Biochemist: This site on the acyl-coenzyme A thioesterase THEM4 mixes oily and charged side chains across helices and loops. How can a nanobody cover the former without stranding the latter?

The target is: MAAATSPYDPGSQEATYWQARQRLASATRALNEKLVSTDIDPELAAALTEKIEGLAAELSQAQQVTGLVDMAKRGQRGTIDDVMGELVSVGGRSHPCSPELLWQEEPNRIIGTVTFGQAFEGPPGHVHGGWVAGVLDHLMGMTHVRTGHPGMTGGLSVRYLKPTPLNQRIEVSAQATELDDKRTEVKAEMRFGETTTATAEAIFVRVDREKFGFETP

The starting nanobody is: QVQLVESGGGSVQAGGSLRLSCAASGSDLSFYIFGWFRQAPGKEREGVAALNAKAGKTYYANSVKGRFTVSLDNAKNTVYLQMNSLKPEDTALYYCAAKRLGWFFFSPEEDFRYWGQGTQVTVSA

The predicted pose of the binder on its target:
Amino acid sequence: MAAATSPYDPGSQEATYWQARQRLASATRALNEKLVSTDIDPELAAALTEKIEGLAAELSQAQQVTGLVDMAKRGQRGTIDDVMGELVSVGGRSHPCSPELLWQEEPNRIIGTVTFGQAFEGPPGHVHGGWVAGVLDHLMGMTHVRTGHPGMTGGLSVRYLKPTPLNQRIEVSAQATELDDKRTEVKAEMRFGETTTATAEAIFVRVDREKFGFETP
Amino acid sequence: QVQLVESGGGSVQAGGSLRLSCAASGSDLSFYIFGWFRQAPGKEREGVAALNAKAGKTYYANSVKGRFTVSLDNAKNTVYLQMNSLKPEDTALYYCAAKRLGWFFFSPEEDFRYWGQGTQVTVSA
């Protein structure tokens, strides 16, 4: 799969800002991976704790932000939807706790790839089912937005067919089908090579409350 | 990534009609919401109409409801604003704008990323 494209104009202040934040998130994810994959003795743990607490103290000296809306209001951060794409906890390109999900839109579906390191281990050698579900949920939400009826996940059913391995390129996809005037079915799958490791489905009931600063017809 | 070009503005007598066009080019436009905004001299820009083509929904400001109609010609990638029963207070610079479909229930003006240059509408008493 080709690398995901940036939603920002090249060279814009939004692009520059989020590229820096993405690099910071990448560094933090690498640290998290090392923390769970290193045999750290108590003395080393204490020393690293002091360094990490020092970094947190430095951040406390900077201007604080209270959520995604507040971040969007600071200017040159893009729209609220851009900020969500960067900072939502699963799928956010700049979120330090998210696995790195790369995705692109196709005419009838959304496809993506993800690699889960040991930071996401559940069953030994495999991805925790909660992280499998979280990635599928996020992809399904993006797919639902494309129907023109944006909203949040109302319900999610996940079937775990086979364990999803760590440190491998994992493929994901989701597709929406309108069932009738009120309901949309979204189905998703997670694959390792030719093997489907999990599937998910949800029914979204349309509740369209878009206002656009105007009265509805 | 999306470019918008308005046309169709001009001068008309009160009670008359005009049809504004917004030619859109760029990525798959079916996943965009289009809006018409206007700014009268000395006033803040205000929303006039919007179209969510994917959901098949249109929205209008109270001041234009019943007089203005927004529509889309998919074959020409063009959004129209049909303005009937025009009043002098409709005199303004009219802008076409676009945003991608998003997660939220409403799309305030701040969420519209792409803007045209505007086309002047002048309504004589």

Structural biologist: Every structure and binding effect here is computed and would need checking by experiment. Numbering runs sequentially along each chain, and all changes are in the nanobody.

Biochemist: With that as the template, what does I33->R + L101->E + G102->Y do?

Structural biologist: It gives a far poorer predicted binder, with no reliable placement. I33 rests on target F212, and L101 on target R146 and G148. Charging both may spoil that packing.

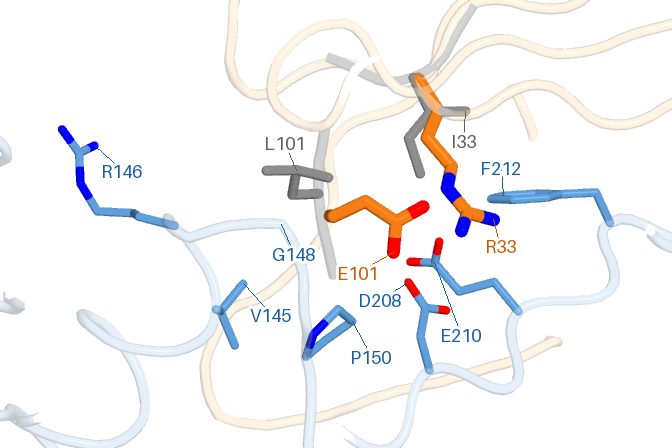
L101->E and I33->R overlaid on the template pose near target R146 and F212, with old side chains gray, new ones orange and target residues blue. Dashes in these pictures mark polar contacts in a single prediction; the text counts only contacts that most of the models share.

Biochemist: And A55->W + Y59->R + F112->L?

Structural biologist: A poorer predicted binder, of uncertain pose. In CDR2, Y59 hydrogen-bonds to target E210 and lies against F212 and F214, which probably favor a ring over arginine.

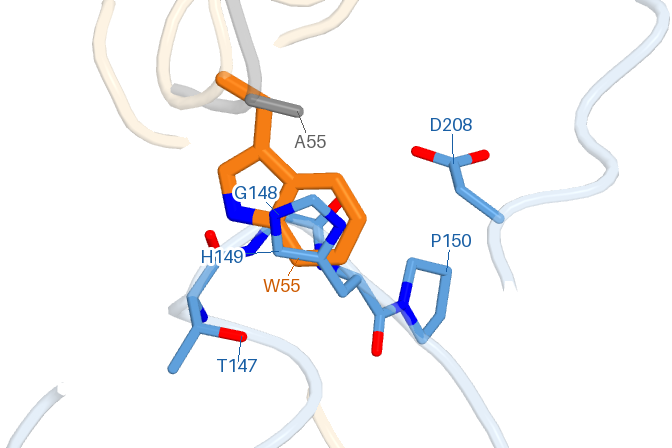
A55->W overlaid on the template pose near target G148 and H149.

Biochemist: What about W103->F + F104->P in CDR3?

Structural biologist: This candidate is a far poorer predicted binder and finds no convincing position. The original rings cover target helix residues including I80, M84 and M142. Shrinking them likely sacrifices burial, and proline may distort the loop.

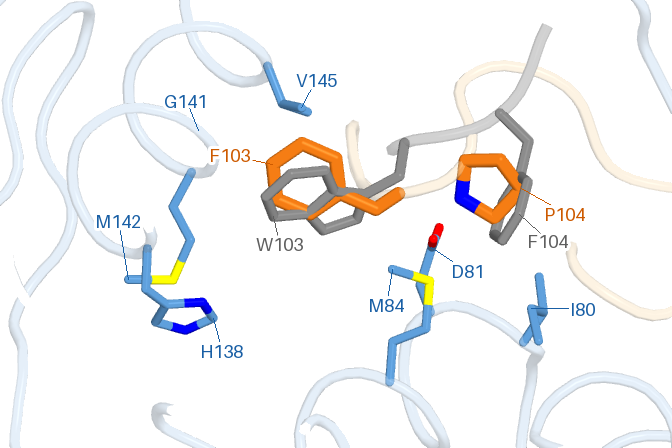
W103->F and F104->P near target I80, M84 and M142.

Biochemist: How about N52->V + K57->R + Y59->W?

Structural biologist: That is a better predicted binder and becomes the template. The pose shifts, giving up polar bonds to target G148, D208 and E210. V52 now meets target G148 and F212, and R57 meets target P150 and F212. W59 spans target F212 to F214, hydrogen-bonding to the F212 backbone. Broader packing may outweigh the lost bonds, though no single change can be credited.

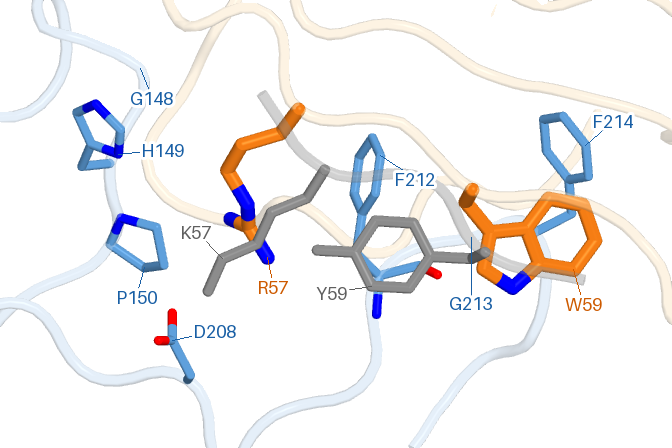
Y59->W and K57->R near target P150, F212 and F214.

Biochemist: What comes of A55->S + F106->Y + S107->A?

Structural biologist: A comparable predicted binder, so the template stays. S55 adds a hydrogen bond to the target G148 backbone, without evident benefit. Y106 still touches target T216 and P217, and A107 keeps a backbone bond to target G213 that needs no hydroxyl.

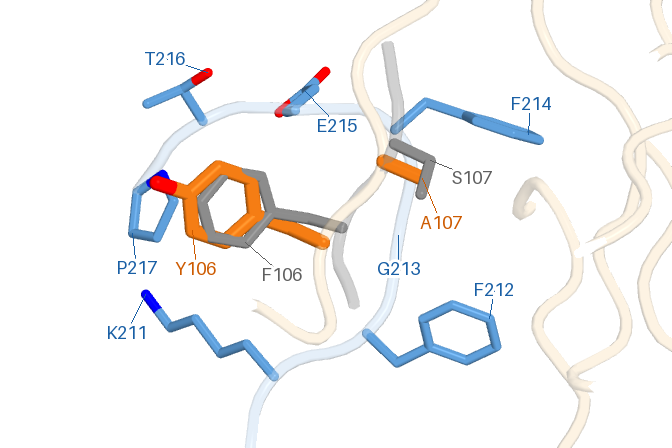
F106->Y and S107->A near target G213, T216 and P217.

Biochemist: And K54->R + G102->I + F106->Y?

Structural biologist: Together they make a far poorer predicted binder. K54 hydrogen-bonds to target N108, and G102 grazes target D81 and V145. Added bulk might interfere, but without a dependable pose the cause is unclear.

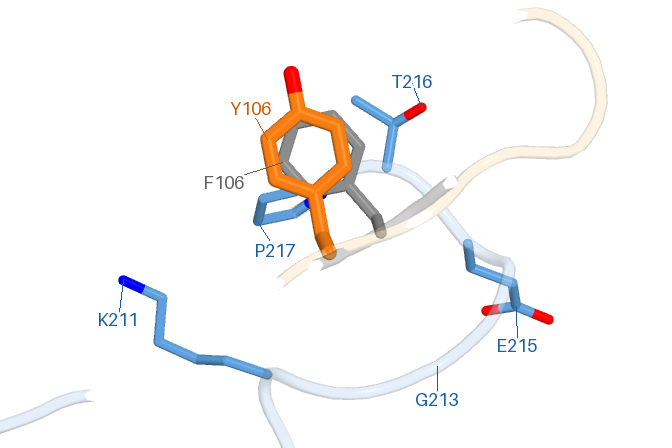
F106->Y near target T216 and P217.

Biochemist: What about G35->F + A55->Y?

Structural biologist: A far poorer predicted binder, with no settled pose. G35 just reaches target F214, and A55 sits against target G148 and H149. Large rings may not fit there.

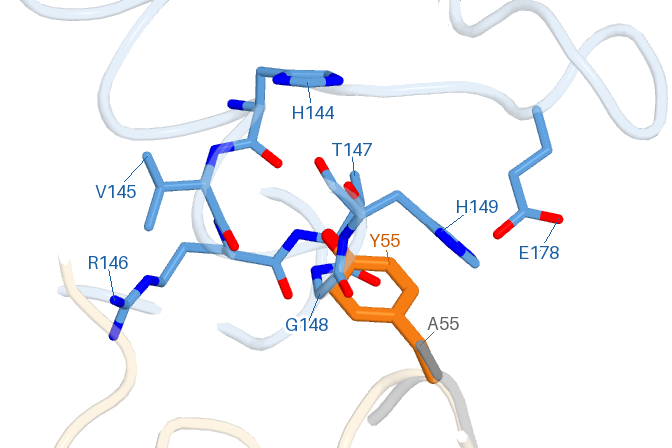
A55->Y overlaid on the template pose near target G148 and H149.

Biochemist: How does D28->L + I33->L + K54->L fare?

Structural biologist: It is a far poorer predicted binder and cannot be placed confidently. Leucine cannot reproduce K54's side-chain hydrogen bonding, and its branching may suit target F212 less than I33's does.

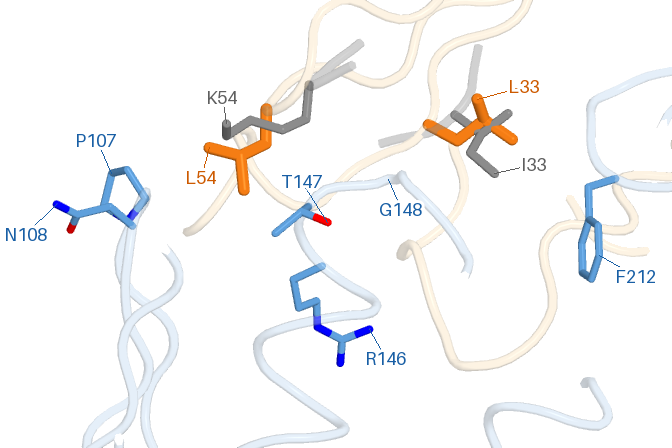
K54->L and I33->L near target N108, T147 and F212.

Biochemist: And S30->I + S107->A + P108->R?

Structural biologist: These yield a better predicted binder, the new template. Their own contacts don't explain it: I30 has no steady partner, A107 loses the bond to target G213, and R108 only brushes target I80. The benefit may be indirect, since nanobody W103 gains packing against target H138, and the F104 backbone bonds to target D81.

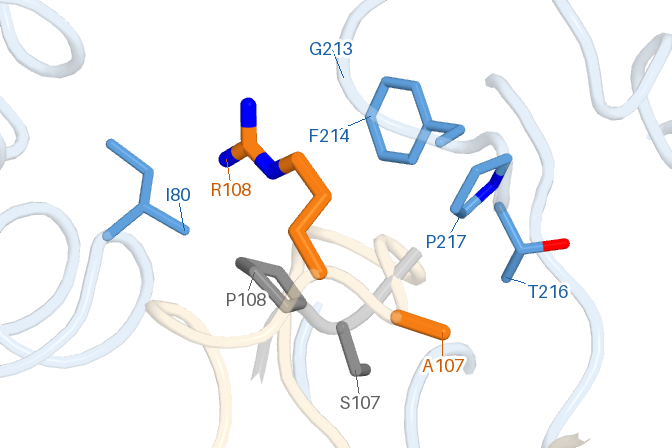
S107->A and P108->R near target I80, G213 and F214.

Biochemist: What does K54->R + L101->A + F105->R do?

Structural biologist: It produces a far poorer predicted binder, its pose unresolved. L101 covers target R146 and G148, while F105 covers target G148 to P150. Trimming one and charging the other probably undermines that nonpolar cover.

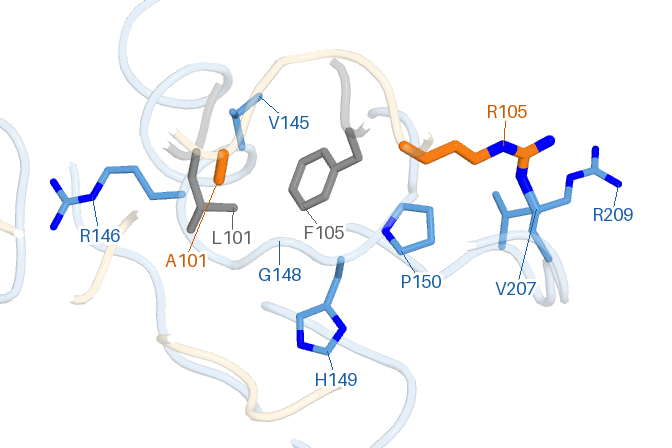
F105->R and L101->A near target R146, G148 and P150.

Biochemist: And F31->Q + D111->M + R113->V?

Structural biologist: The result is a far poorer predicted binder. Valine loses R113's salt bridge to target D82 and hydrogen bond to the target P7 backbone. Q31 scarcely reaches target R146, where F31 rests. M111's new packing against target I80 apparently cannot compensate.

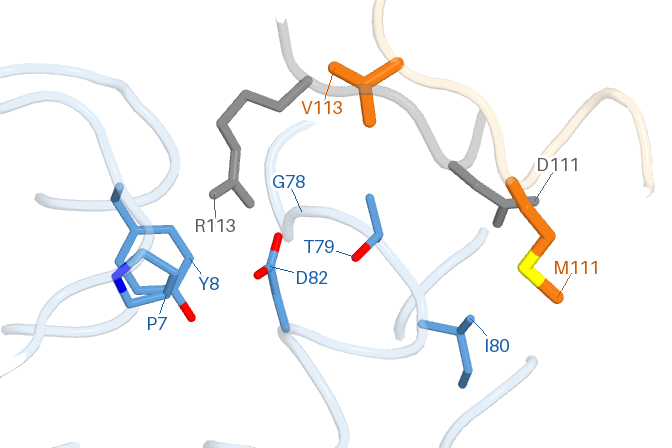
R113->V and D111->M near target P7, I80 and D82.

Biochemist: What about K54->R + L101->I?

Structural biologist: That pair is a poorer predicted binder, although R54 gains hydrogen bonds to target P107 and N108. I101 loses target G148, and F31 moves from target R146 to E105, so the new bonds may come at the expense of fit.

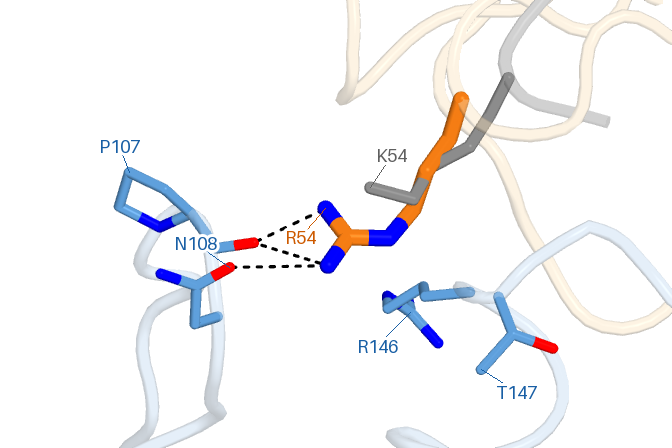
K54->R near target P107, N108 and T147.

Biochemist: How about V52->S + R57->S + F106->L?

Structural biologist: A poorer predicted binder again. L106 picks up target E215, but the smaller, polar S52 hardly reaches target G148. Elsewhere, A55 loses target H149 and F104 loses its bond to target D81, which may contribute.

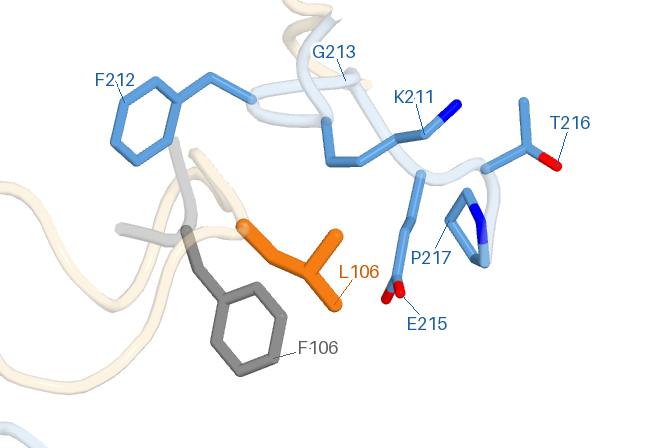
F106->L near target G213, E215 and P217.

Biochemist: And G102->I + F106->Y?

Structural biologist: This is a better predicted binder and takes over as template. Y106 settles against target F212, E215 and P217, where phenylalanine only skims the loop, while I102 lightly touches target M142, V145 and nearby residues. W59 regains target F214, and R57 bonds to the target R209 backbone. Fuller loop coverage may explain the gain. The earlier candidate containing this pair also carries K54->R and uses another template, so context seems to matter.

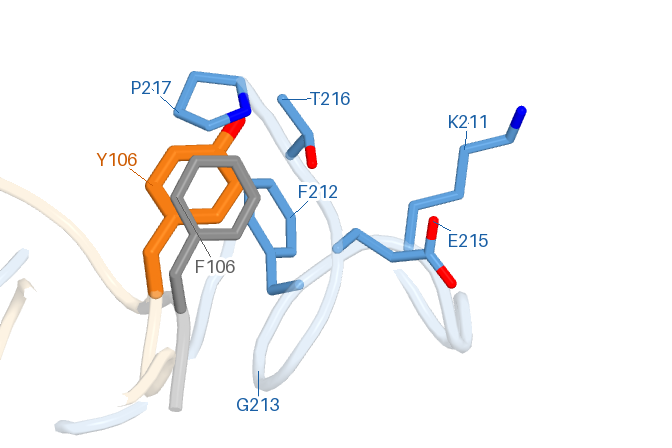
F106->Y near target F212, E215 and P217.

Biochemist: What comes of F31->D + I102->N + R113->F?

Structural biologist: A far poorer predicted binder, lacking a trustworthy pose. The ring against target R146 is gone, position 102 turns polar, and phenylalanine cannot form a salt bridge with target D82. Any of these could matter.

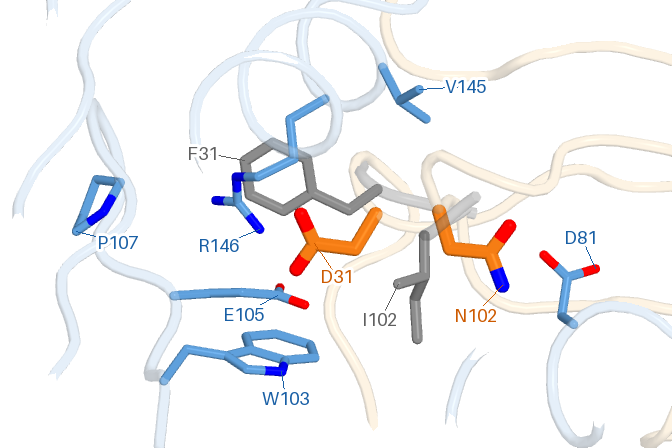
I102->N and F31->D overlaid on the template pose near target V145 and R146.

Biochemist: And R57->D + F104->K + D111->I?

Structural biologist: It too is a far poorer predicted binder, with no clear placement. Aspartate may repel target D208, R57's salt-bridge partner, and lysine puts charge where F104 covers target I80 and M84.

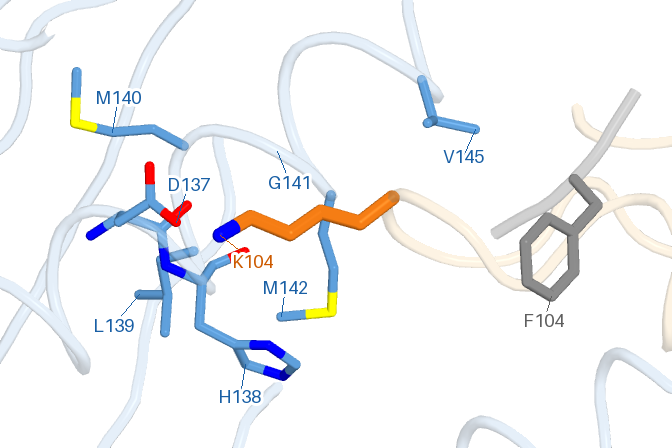
F104->K overlaid on the template pose, with target H138, M142 and V145.

Biochemist: Which design comes out best?

Structural biologist: The one carrying S30->I + N52->V + K57->R + Y59->W + G102->I + F106->Y + S107->A + P108->R. It is a far better predicted binder than the start, with a confidently modelled interface.

Its sequence is: QVQLVESGGGSVQAGGSLRLSCAASGSDLIFYIFGWFRQAPGKEREGVAALVAKAGRTWYANSVKGRFTVSLDNAKNTVYLQMNSLKPEDTALYYCAAKRLIWFFYAREEDFRYWGQGTQVTVSA

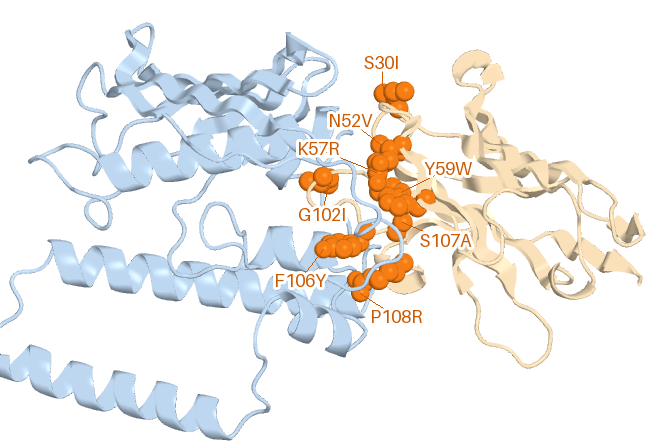
The final complex, with the target pale blue, the nanobody pale orange and changed side chains as orange spheres.

Biochemist: So what does this target want?

Structural biologist: The predictions favor aromatic coverage of two regions. Nanobody W103 and F104 cover the target helices around M84 and M142, while W59, F105 and Y106 cover the target loops around P150 and F212 to P217. Compact V52 and A55 fit beside target G148, F31 rests on target R146, and L101 on target V145. Positive K99, R113, R57 and R100 pair with target D81, D82, D208 and E105, respectively.

They disfavor charging the nonpolar contacts, shrinking the helix-facing rings, replacing R113 or crowding position 55. Every candidate combines changes, so these preferences remain inferences.